The target was a ricin B lectin domain-containing protein from Orbiliaceae: MSLESGRYFIRSKSTHYVLGRHYVEDRSLLPKKILGLSQTAGPPHWIIEKTSDGTYRMMVQGTYTGVIGDKLYAFLLPEPAPVEWILKAHPEHGENIYSIETKSGEGWTVEDQPESQINIHPAQDAPNQLFELVETTTWD

The starting binder was a nanobody: QLQLVESGGGLVQAGGSMRLSCAASRNIEKYILGWHRQAPGKQRELVAKIVKDLETYADSVKGRFTISRDNTKNTVYLQMNSLKVEDTAVYYCAAREQRSEPDYWGQGTQVTVSS

Folding the sequences together gives this model.
């Protein structure tokens, strides 16, 4: 079934890293890297919004996400338009396990090294392309 | 029905520390757990919540308070450090099975921070 719009933590199934922007960033308006973070205390939460087309916009710390080259970024400026992500459920790998993909079939891919930027590589349902979406809207 | 009982409250000087405990009547593994507080004349507010091992805090307590859980003891904790007078409130333990109703609430424990 489709994911409901709401507030989530995103955690890699393979590494258990939580996804987000670095805790220390420069103050420019340039795109910010999305990383696999090894620390779980105070993890960034994501706002995930289902579109009318059944795709999703994914926002962290007030910024929507997209792709530059083969890397995942958060955009601080209103343009370019955010990527509309496809979330595919993988119940064979667990409750609330998803791959997160472009319309062209490329998926969010986590590296083993902590604090590495999330790559956008062909979706192959590899363990490092699977994410647990942990809903956190309760008591907001 | 899940029952929650808070303990560990009392009087503490500003700058001090205190740890609250919340014992549950059954296994808490699948519950979202939280601490709320209500000062006199104010609305109840979320202080901290934990979903699995992922923690969320109100801005007013970040860096000072820590929520944790021990599923084997059916207990949730709130460690409060660097306490301020404005932390004075009745603290409530709460639980909810993900997105379902109802919420379960303890009876509360008073925390009083003196200057």
């Amino acid at each position: 079934m489709s994911l409901e719009s709401g507030r989530y933590f995103i955690r890699s199934k393979s590494t258990h890293y939580v996804l987000g922007r670095h805790y220390v960033e420069d103050r420019s308006l340039l795109p910010k890297k999305i990383l696999g973070l090894s620390q779980t205390a105070g993890p960034p939460h994501w706002i995930i919004e289902k579109t009318s087309d059944g795709t999703y916009r994914m926002m962290v710390q007030g910024t929507y996400t997209g792709v530059i080259g083969d890397k995942l970024y958060a955009f601080l400026l209103p343009e370019p338009a955010p990527v509309e992500w496809i979330l595919k459920a993988h119940p064979e790998h667990g409750e609330n396990i998803y791959s997160i993909e472009t319309k062209s079939g490329e998926g969010w891919t986590v590296e083993d090294q902590p604090e590495s930027q999330i790559n956008i590589h062909p979706a192959q349902d590899a363990p490092n392309q699977l994410f647990e979406l942990v809903e956190t809207t309760t008591w907001d | 029905q899940l029952q929650l009982v808070e303990s560990g409250g009392g009087l503490v000087q500003a700058g001090g520390s205190m740890r609250l405990s919340c014992a549950a009547s059954r296994n808490i593994e699948k519950y979202i757990l939280g601490w709320h507080r209500q000062a006199p004349g104010k609305q109840r507010e979320l202080v901290a919540k934990i979903v699995k091992d992922l923690e969320t805090y109100a801005d007013s307590v970040k860096g000072r308070f820590t929520i944790s859980r021990d599923n084997t003891k059916n207990t949730v904790y709130l460690q409060m450090n660097s306490l301020k007078v404005e932390d004075t409130a009745v603290y409530y333990c709460a639980a909810r099975e993900q997105r379902s109703e109802p919420d379960y609430w303890g009876q509360g424990t008073q925390v009083t921070v003196s200057s």

The site combined a strand surface, bearing target Phe9, Arg11 and Val134, with a loop around target Trp139. The nanobody's CDR2 covered the strands, while CDR1, CDR3 and framework residues surrounded the tryptophan. Numbering here is sequential along each chain, not an antibody scheme. However plausible they seem, all the structures and binding effects were computed, not measured.

## Mutant 1

We begin with binder Leu54 to Phe and Arg96 to His. Leu54, in CDR2, had nestled among target Phe9, Arg11, Pro43 and Val134, while Arg96, in CDR3, lay against target Thr138. The mutant scored far below the start. It could not be placed reliably on the target, perhaps because a rigid ring fitted the leucine's niche poorly.

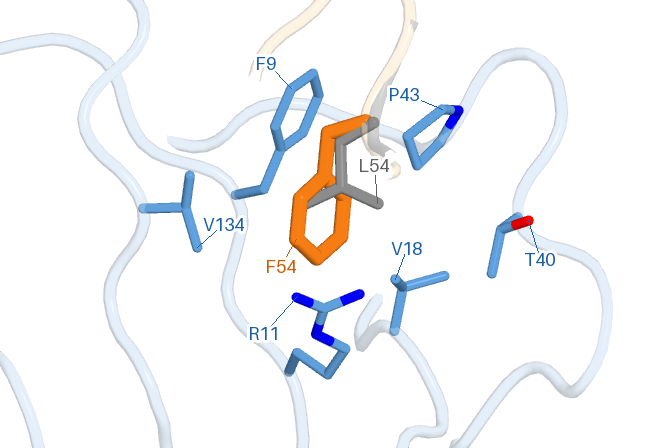
Leu54 to Phe, overlaid on the earlier pose near target Phe9 and Val134, with the old side chain gray, the new orange and target residues blue. Throughout, dashed lines are the polar contacts of just the one model drawn; the text goes by what most predictions agree on, which may be fewer bonds.

## Mutant 2

Next came Thr56 to Ser in CDR2 and Arg99 to Gly in CDR3. The threonine had touched target His45, and the arginine had formed salt bridges with target Glu4 and Glu135. This pair ranked higher and became the running best. Ser56 only grazed the surface, but the Gly99 backbone hydrogen-bonded to target Glu135, and binder Lys49 gained a bond to target His45. Smaller side chains may have let both loops settle differently.

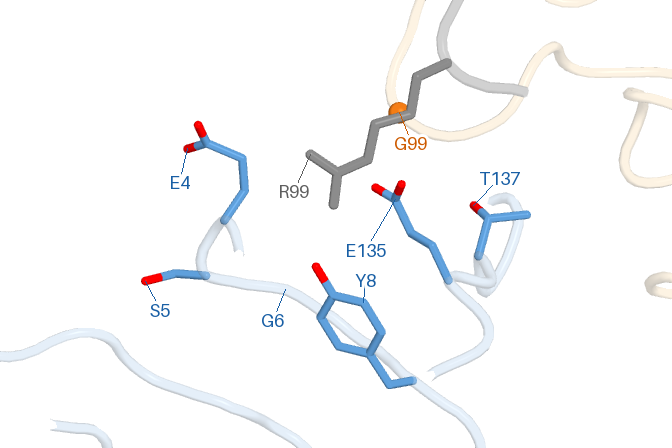
Arg99 to Gly, near target Glu4 and Glu135.

## Mutant 3

Leu54 to Ser and Glu55 to Ser changed the nestled leucine and a neighbour that skimmed target residues Thr40 to Pro43. Binding was predicted to weaken greatly. No dependable pose emerged; serine was probably too small and polar to cover the hydrophobic patch.

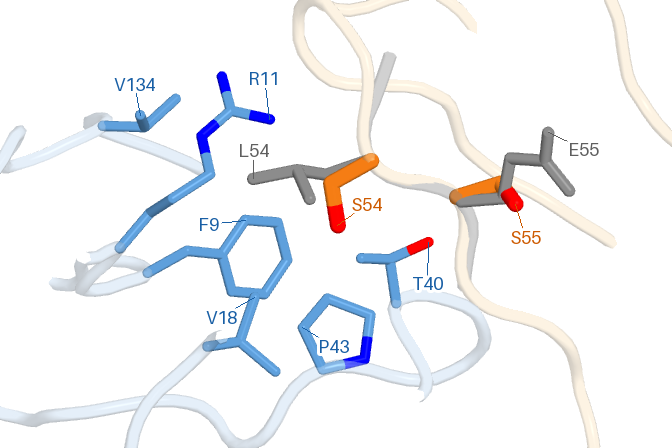
Leu54 to Ser and Glu55 to Ser, overlaid on the earlier pose near target Phe9 and Pro43.

## Mutant 4

At the base of CDR3, Ala94 to Leu and Ala95 to Tyr replaced residues that respectively pressed against and brushed target Trp139. The mutant ranked lower than the running best. Both replacements touched the tryptophan much as before, so the contacts did not explain the drop.

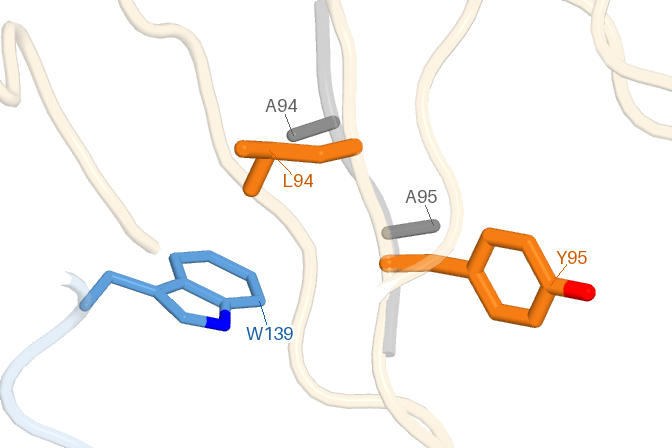
Ala94 to Leu and Ala95 to Tyr, beside target Trp139.

## Mutant 5

Leu54 to Thr and Glu55 to Pro revisited the leucine on the target's Phe9 patch and its lightly touching neighbour. The pair was predicted to be very harmful, and the binder's placement was uncertain. Threonine may have lacked leucine's reach, and proline may have distorted the loop.

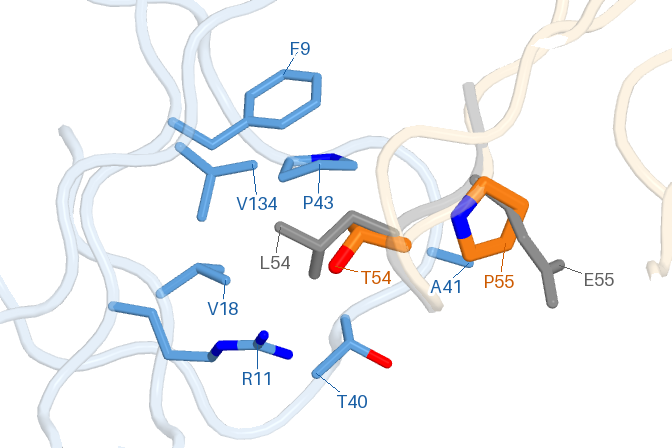
Leu54 to Thr and Glu55 to Pro, overlaid on the earlier pose near target Phe9 and Pro43.

## Mutant 6

Ala95 to Trp came with Asp103 to Leu, both in CDR3. Ala95 had scarcely reached target Trp139, whereas Asp103 had lain against it and hydrogen-bonded to it. This mutant scored far below the running best. Leu103 kept the packing but could not make that bond, and binder Gln98 lost its bond to the target's Glu135 backbone. Those polar losses were a likely cause.

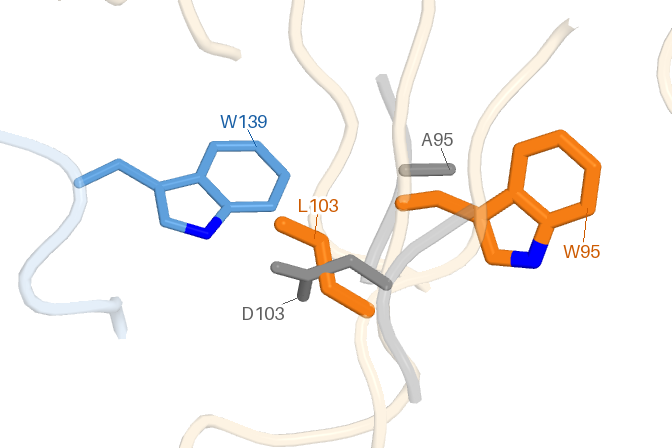
Asp103 to Leu and Ala95 to Trp, beside target Trp139.

## Mutant 7

Glu29 to Asp in CDR1 and Pro102 to Tyr in CDR3 altered residues with no lasting target contact. Together they were predicted to be helpful, and both were carried forward. Neither new residue engaged the target, and binder Arg96 lost a hydrogen bond to target Thr137, leaving the gain unexplained.

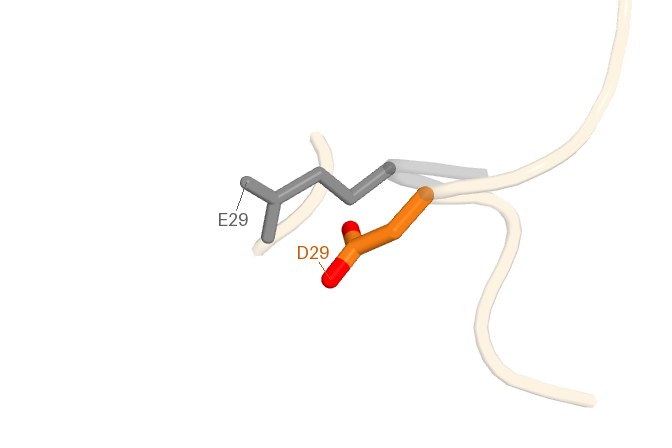
Glu29 to Asp, with no target residue near enough to show.

## Mutant 8

Leu54 to Phe returned, now with Arg96 to Phe. The leucine had still occupied its niche, and the arginine had by now shifted onto target Thr137. The result ranked far lower, with no trustworthy pose. As in mutant 1, either ring could have been responsible.

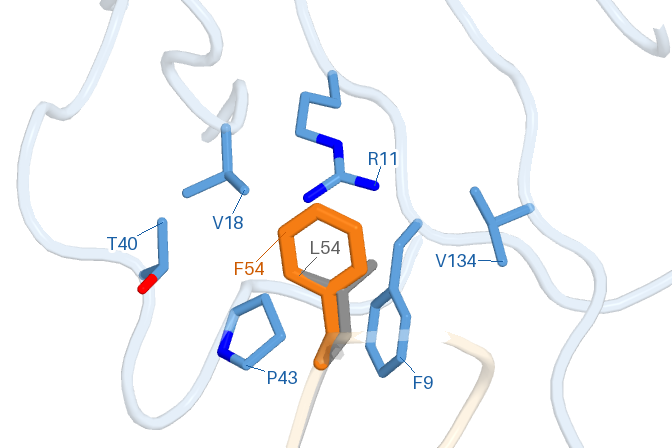
Leu54 to Phe, overlaid on the earlier pose near target Phe9, Arg11 and Val134.

## Mutant 9

Asp53 to Glu lengthened the CDR2 residue salt-bridged to target Arg11, while Ala94 to Leu enlarged one touching target Trp139. Predicted binding weakened sharply, and the complex could not be modelled with confidence. Leu94 had allowed a pose in mutant 4, hinting that the salt bridge depended on length as well as charge.

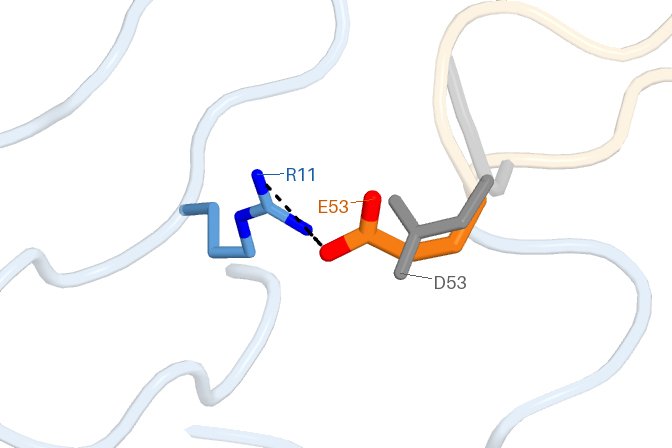
Asp53 to Glu, beside target Arg11.

## Mutant 10

With Arg96 to Gln and Gly99 to Ile, we turn to the arginine resting on target Thr137 and the glycine bonded to target Glu135. The mutant scored far below the running best and had no clear placement. Branched isoleucine may have restricted the backbone, though losing the arginine could also have mattered.

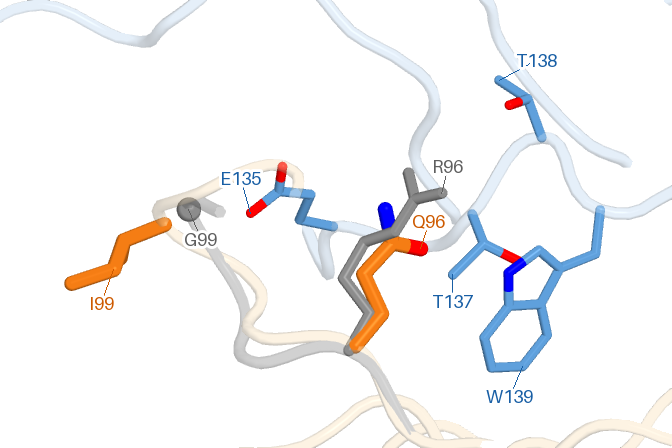
Arg96 to Gln and Gly99 to Ile, overlaid on the earlier pose near target Glu135 and Thr137.

## Mutant 11

Asp53 to His and Glu55 to His replaced two acids, the first paired with target Arg11 and the second sharing a backbone hydrogen bond with target Gly42. These mutations were predicted to be strongly harmful. His55 kept the backbone bond and touched target Ala41, but His53 hardly met Arg11, and binder Leu54 lost contact with that arginine too. The missing salt bridge seemed the likeliest cause.

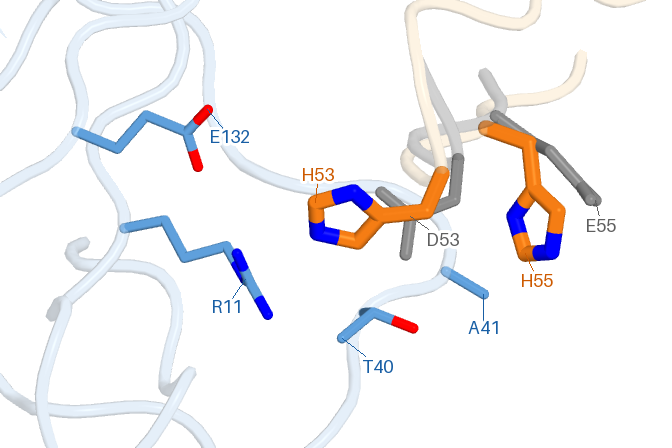
Asp53 to His and Glu55 to His, near target Arg11 and Ala41.

## Mutant 12

Ile32 to Leu, in CDR1, accompanied Ser56 to Phe. Ile32 had rested on target Thr136, Thr137 and Trp139, while Ser56 had grazed target Phe9, Pro43 and His45. The pair ranked much lower. Phe56 made fuller contact, but Leu32 retained only the tryptophan, and binder Lys30 lost its salt bridge to target Glu95. Binder Lys49 also exchanged bonds to those threonines for one to target Thr138. The added packing apparently could not offset these disturbances.

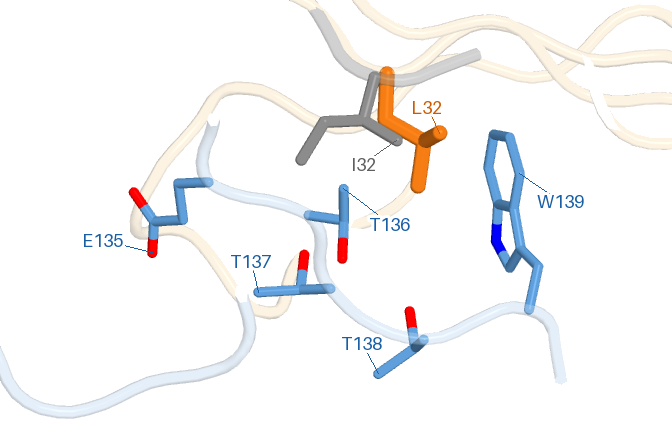
Ile32 to Leu, along target residues Glu135 to Trp139.

## Mutant 13

Ser56 to Thr restored the original residue at a glancing contact near target His45, and Arg96 to Met replaced the arginine on target Thr137. Binding was predicted to weaken markedly, and no reliable arrangement was found. Since the start had accommodated Thr56, suspicion fell more on the loss of arginine's charged tip.

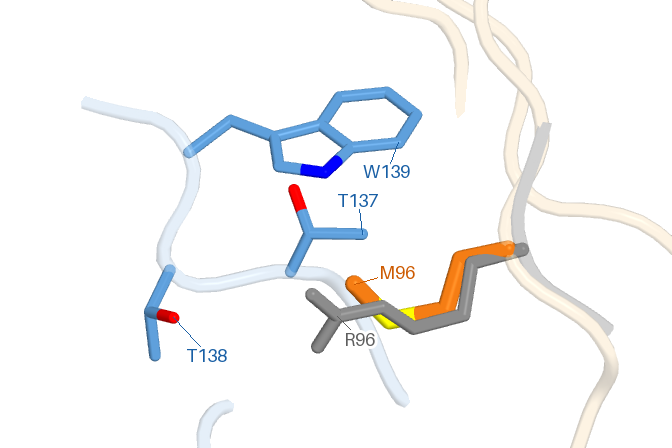
Arg96 to Met, overlaid on the earlier pose near target Thr137, Thr138 and Trp139.

## Mutant 14

Leu33 to Phe and Leu54 to Tyr exchanged a CDR1 leucine at the fringe of target Trp139 and the CDR2 leucine on the strands. This mutant ranked far lower. Phe33 stayed peripheral, while Tyr54 kept the leucine's partners and added a hydrogen bond to target Arg11. The contacts offered no clear explanation, although extra bulk may have caused strain.

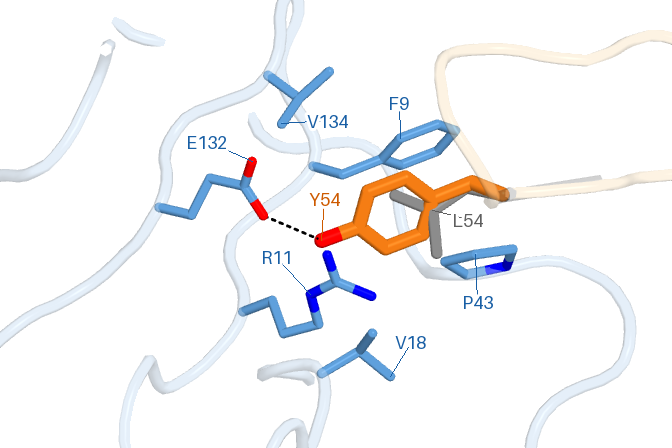
Leu54 to Tyr, among target Phe9, Arg11, Pro43 and Val134.

## Mutant 15

Asp53 to Trp and Ala94 to Tyr put rings where small residues had met target Arg11 and Trp139, respectively. The combination scored far below the running best. Its binding geometry was unresolved, plausibly through a lost charge pair and crowding near the target's tryptophan.

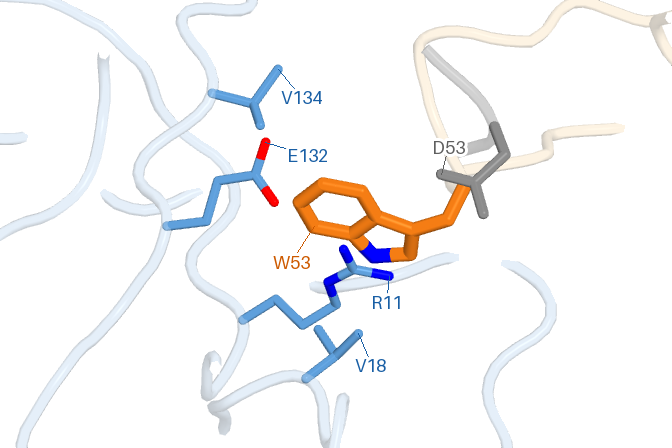
Asp53 to Trp, near target Arg11, Glu132 and Val134.

## Mutant 16

Glu55 to Ile changed the residue whose backbone bonded to target Gly42, and Glu97 to Arg changed a CDR3 residue with no persistent contact. The pair was predicted to strengthen binding and became the running best. Ile55 only skimmed target Gly42 and Pro43, and Arg97 found no steady partner, but binder Arg96 regained its hydrogen bond to target Thr137. A less negative binder may have suited a site with several acidic residues.

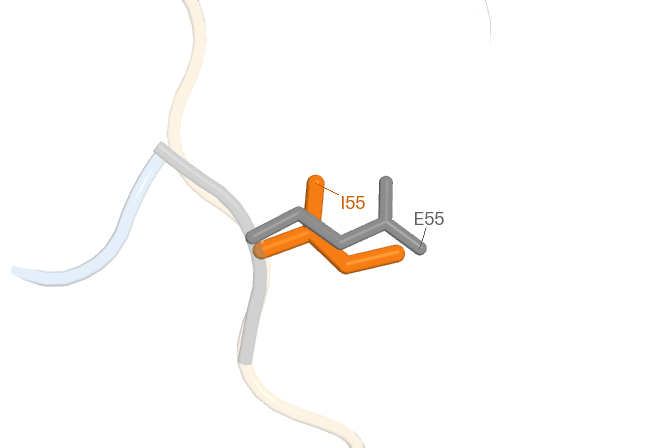
Glu55 to Ile, with no target residue near enough to show.

## The resulting design

Mutant 16 was the overall best, ranking far above the start with a confidently predicted interface. It carried Glu29 to Asp, Glu55 to Ile, Thr56 to Ser, Glu97 to Arg, Arg99 to Gly and Pro102 to Tyr.

Its sequence was: QLQLVESGGGLVQAGGSMRLSCAASRNIDKYILGWHRQAPGKQRELVAKIVKDLISYADSVKGRFTISRDNTKNTVYLQMNSLKVEDTAVYYCAARRQGSEYDYWGQGTQVTVSS

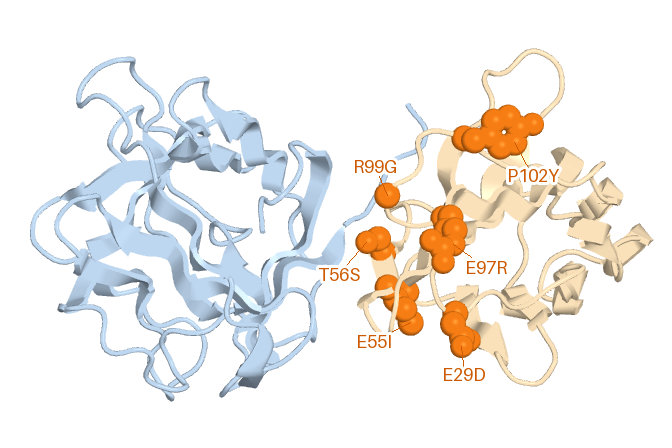
The whole final complex, with the target pale blue, the binder pale orange and side chains that differ from the start as orange spheres.

So what did this target want? Mutations always came in pairs, so preferences at single positions remain inferences. On the strands, the predictions favored a medium-sized aliphatic side chain, binder Leu54, against target Phe9, Pro43 and Val134. Beside it sat complementary charges, with binder Asp53 facing target Arg11 and binder Lys52 facing target Glu132.

Around target Trp139, they favored the binder's branched Ile32, small Ala94 and hydrogen-bonding Asp103, supported by framework His36, Leu46 and Trp105. Binder Lys49, Arg96, Gln98 and a flexible Gly99 supplied hydrogen bonds along the adjoining target segment, while position 56 stayed small.

The predictions argued against rings or small polar residues at binder position 54, added bulk at 94 and 95, and replacing Asp53, Arg96 or Asp103. They favored keeping that core intact and varying the residues at its edges.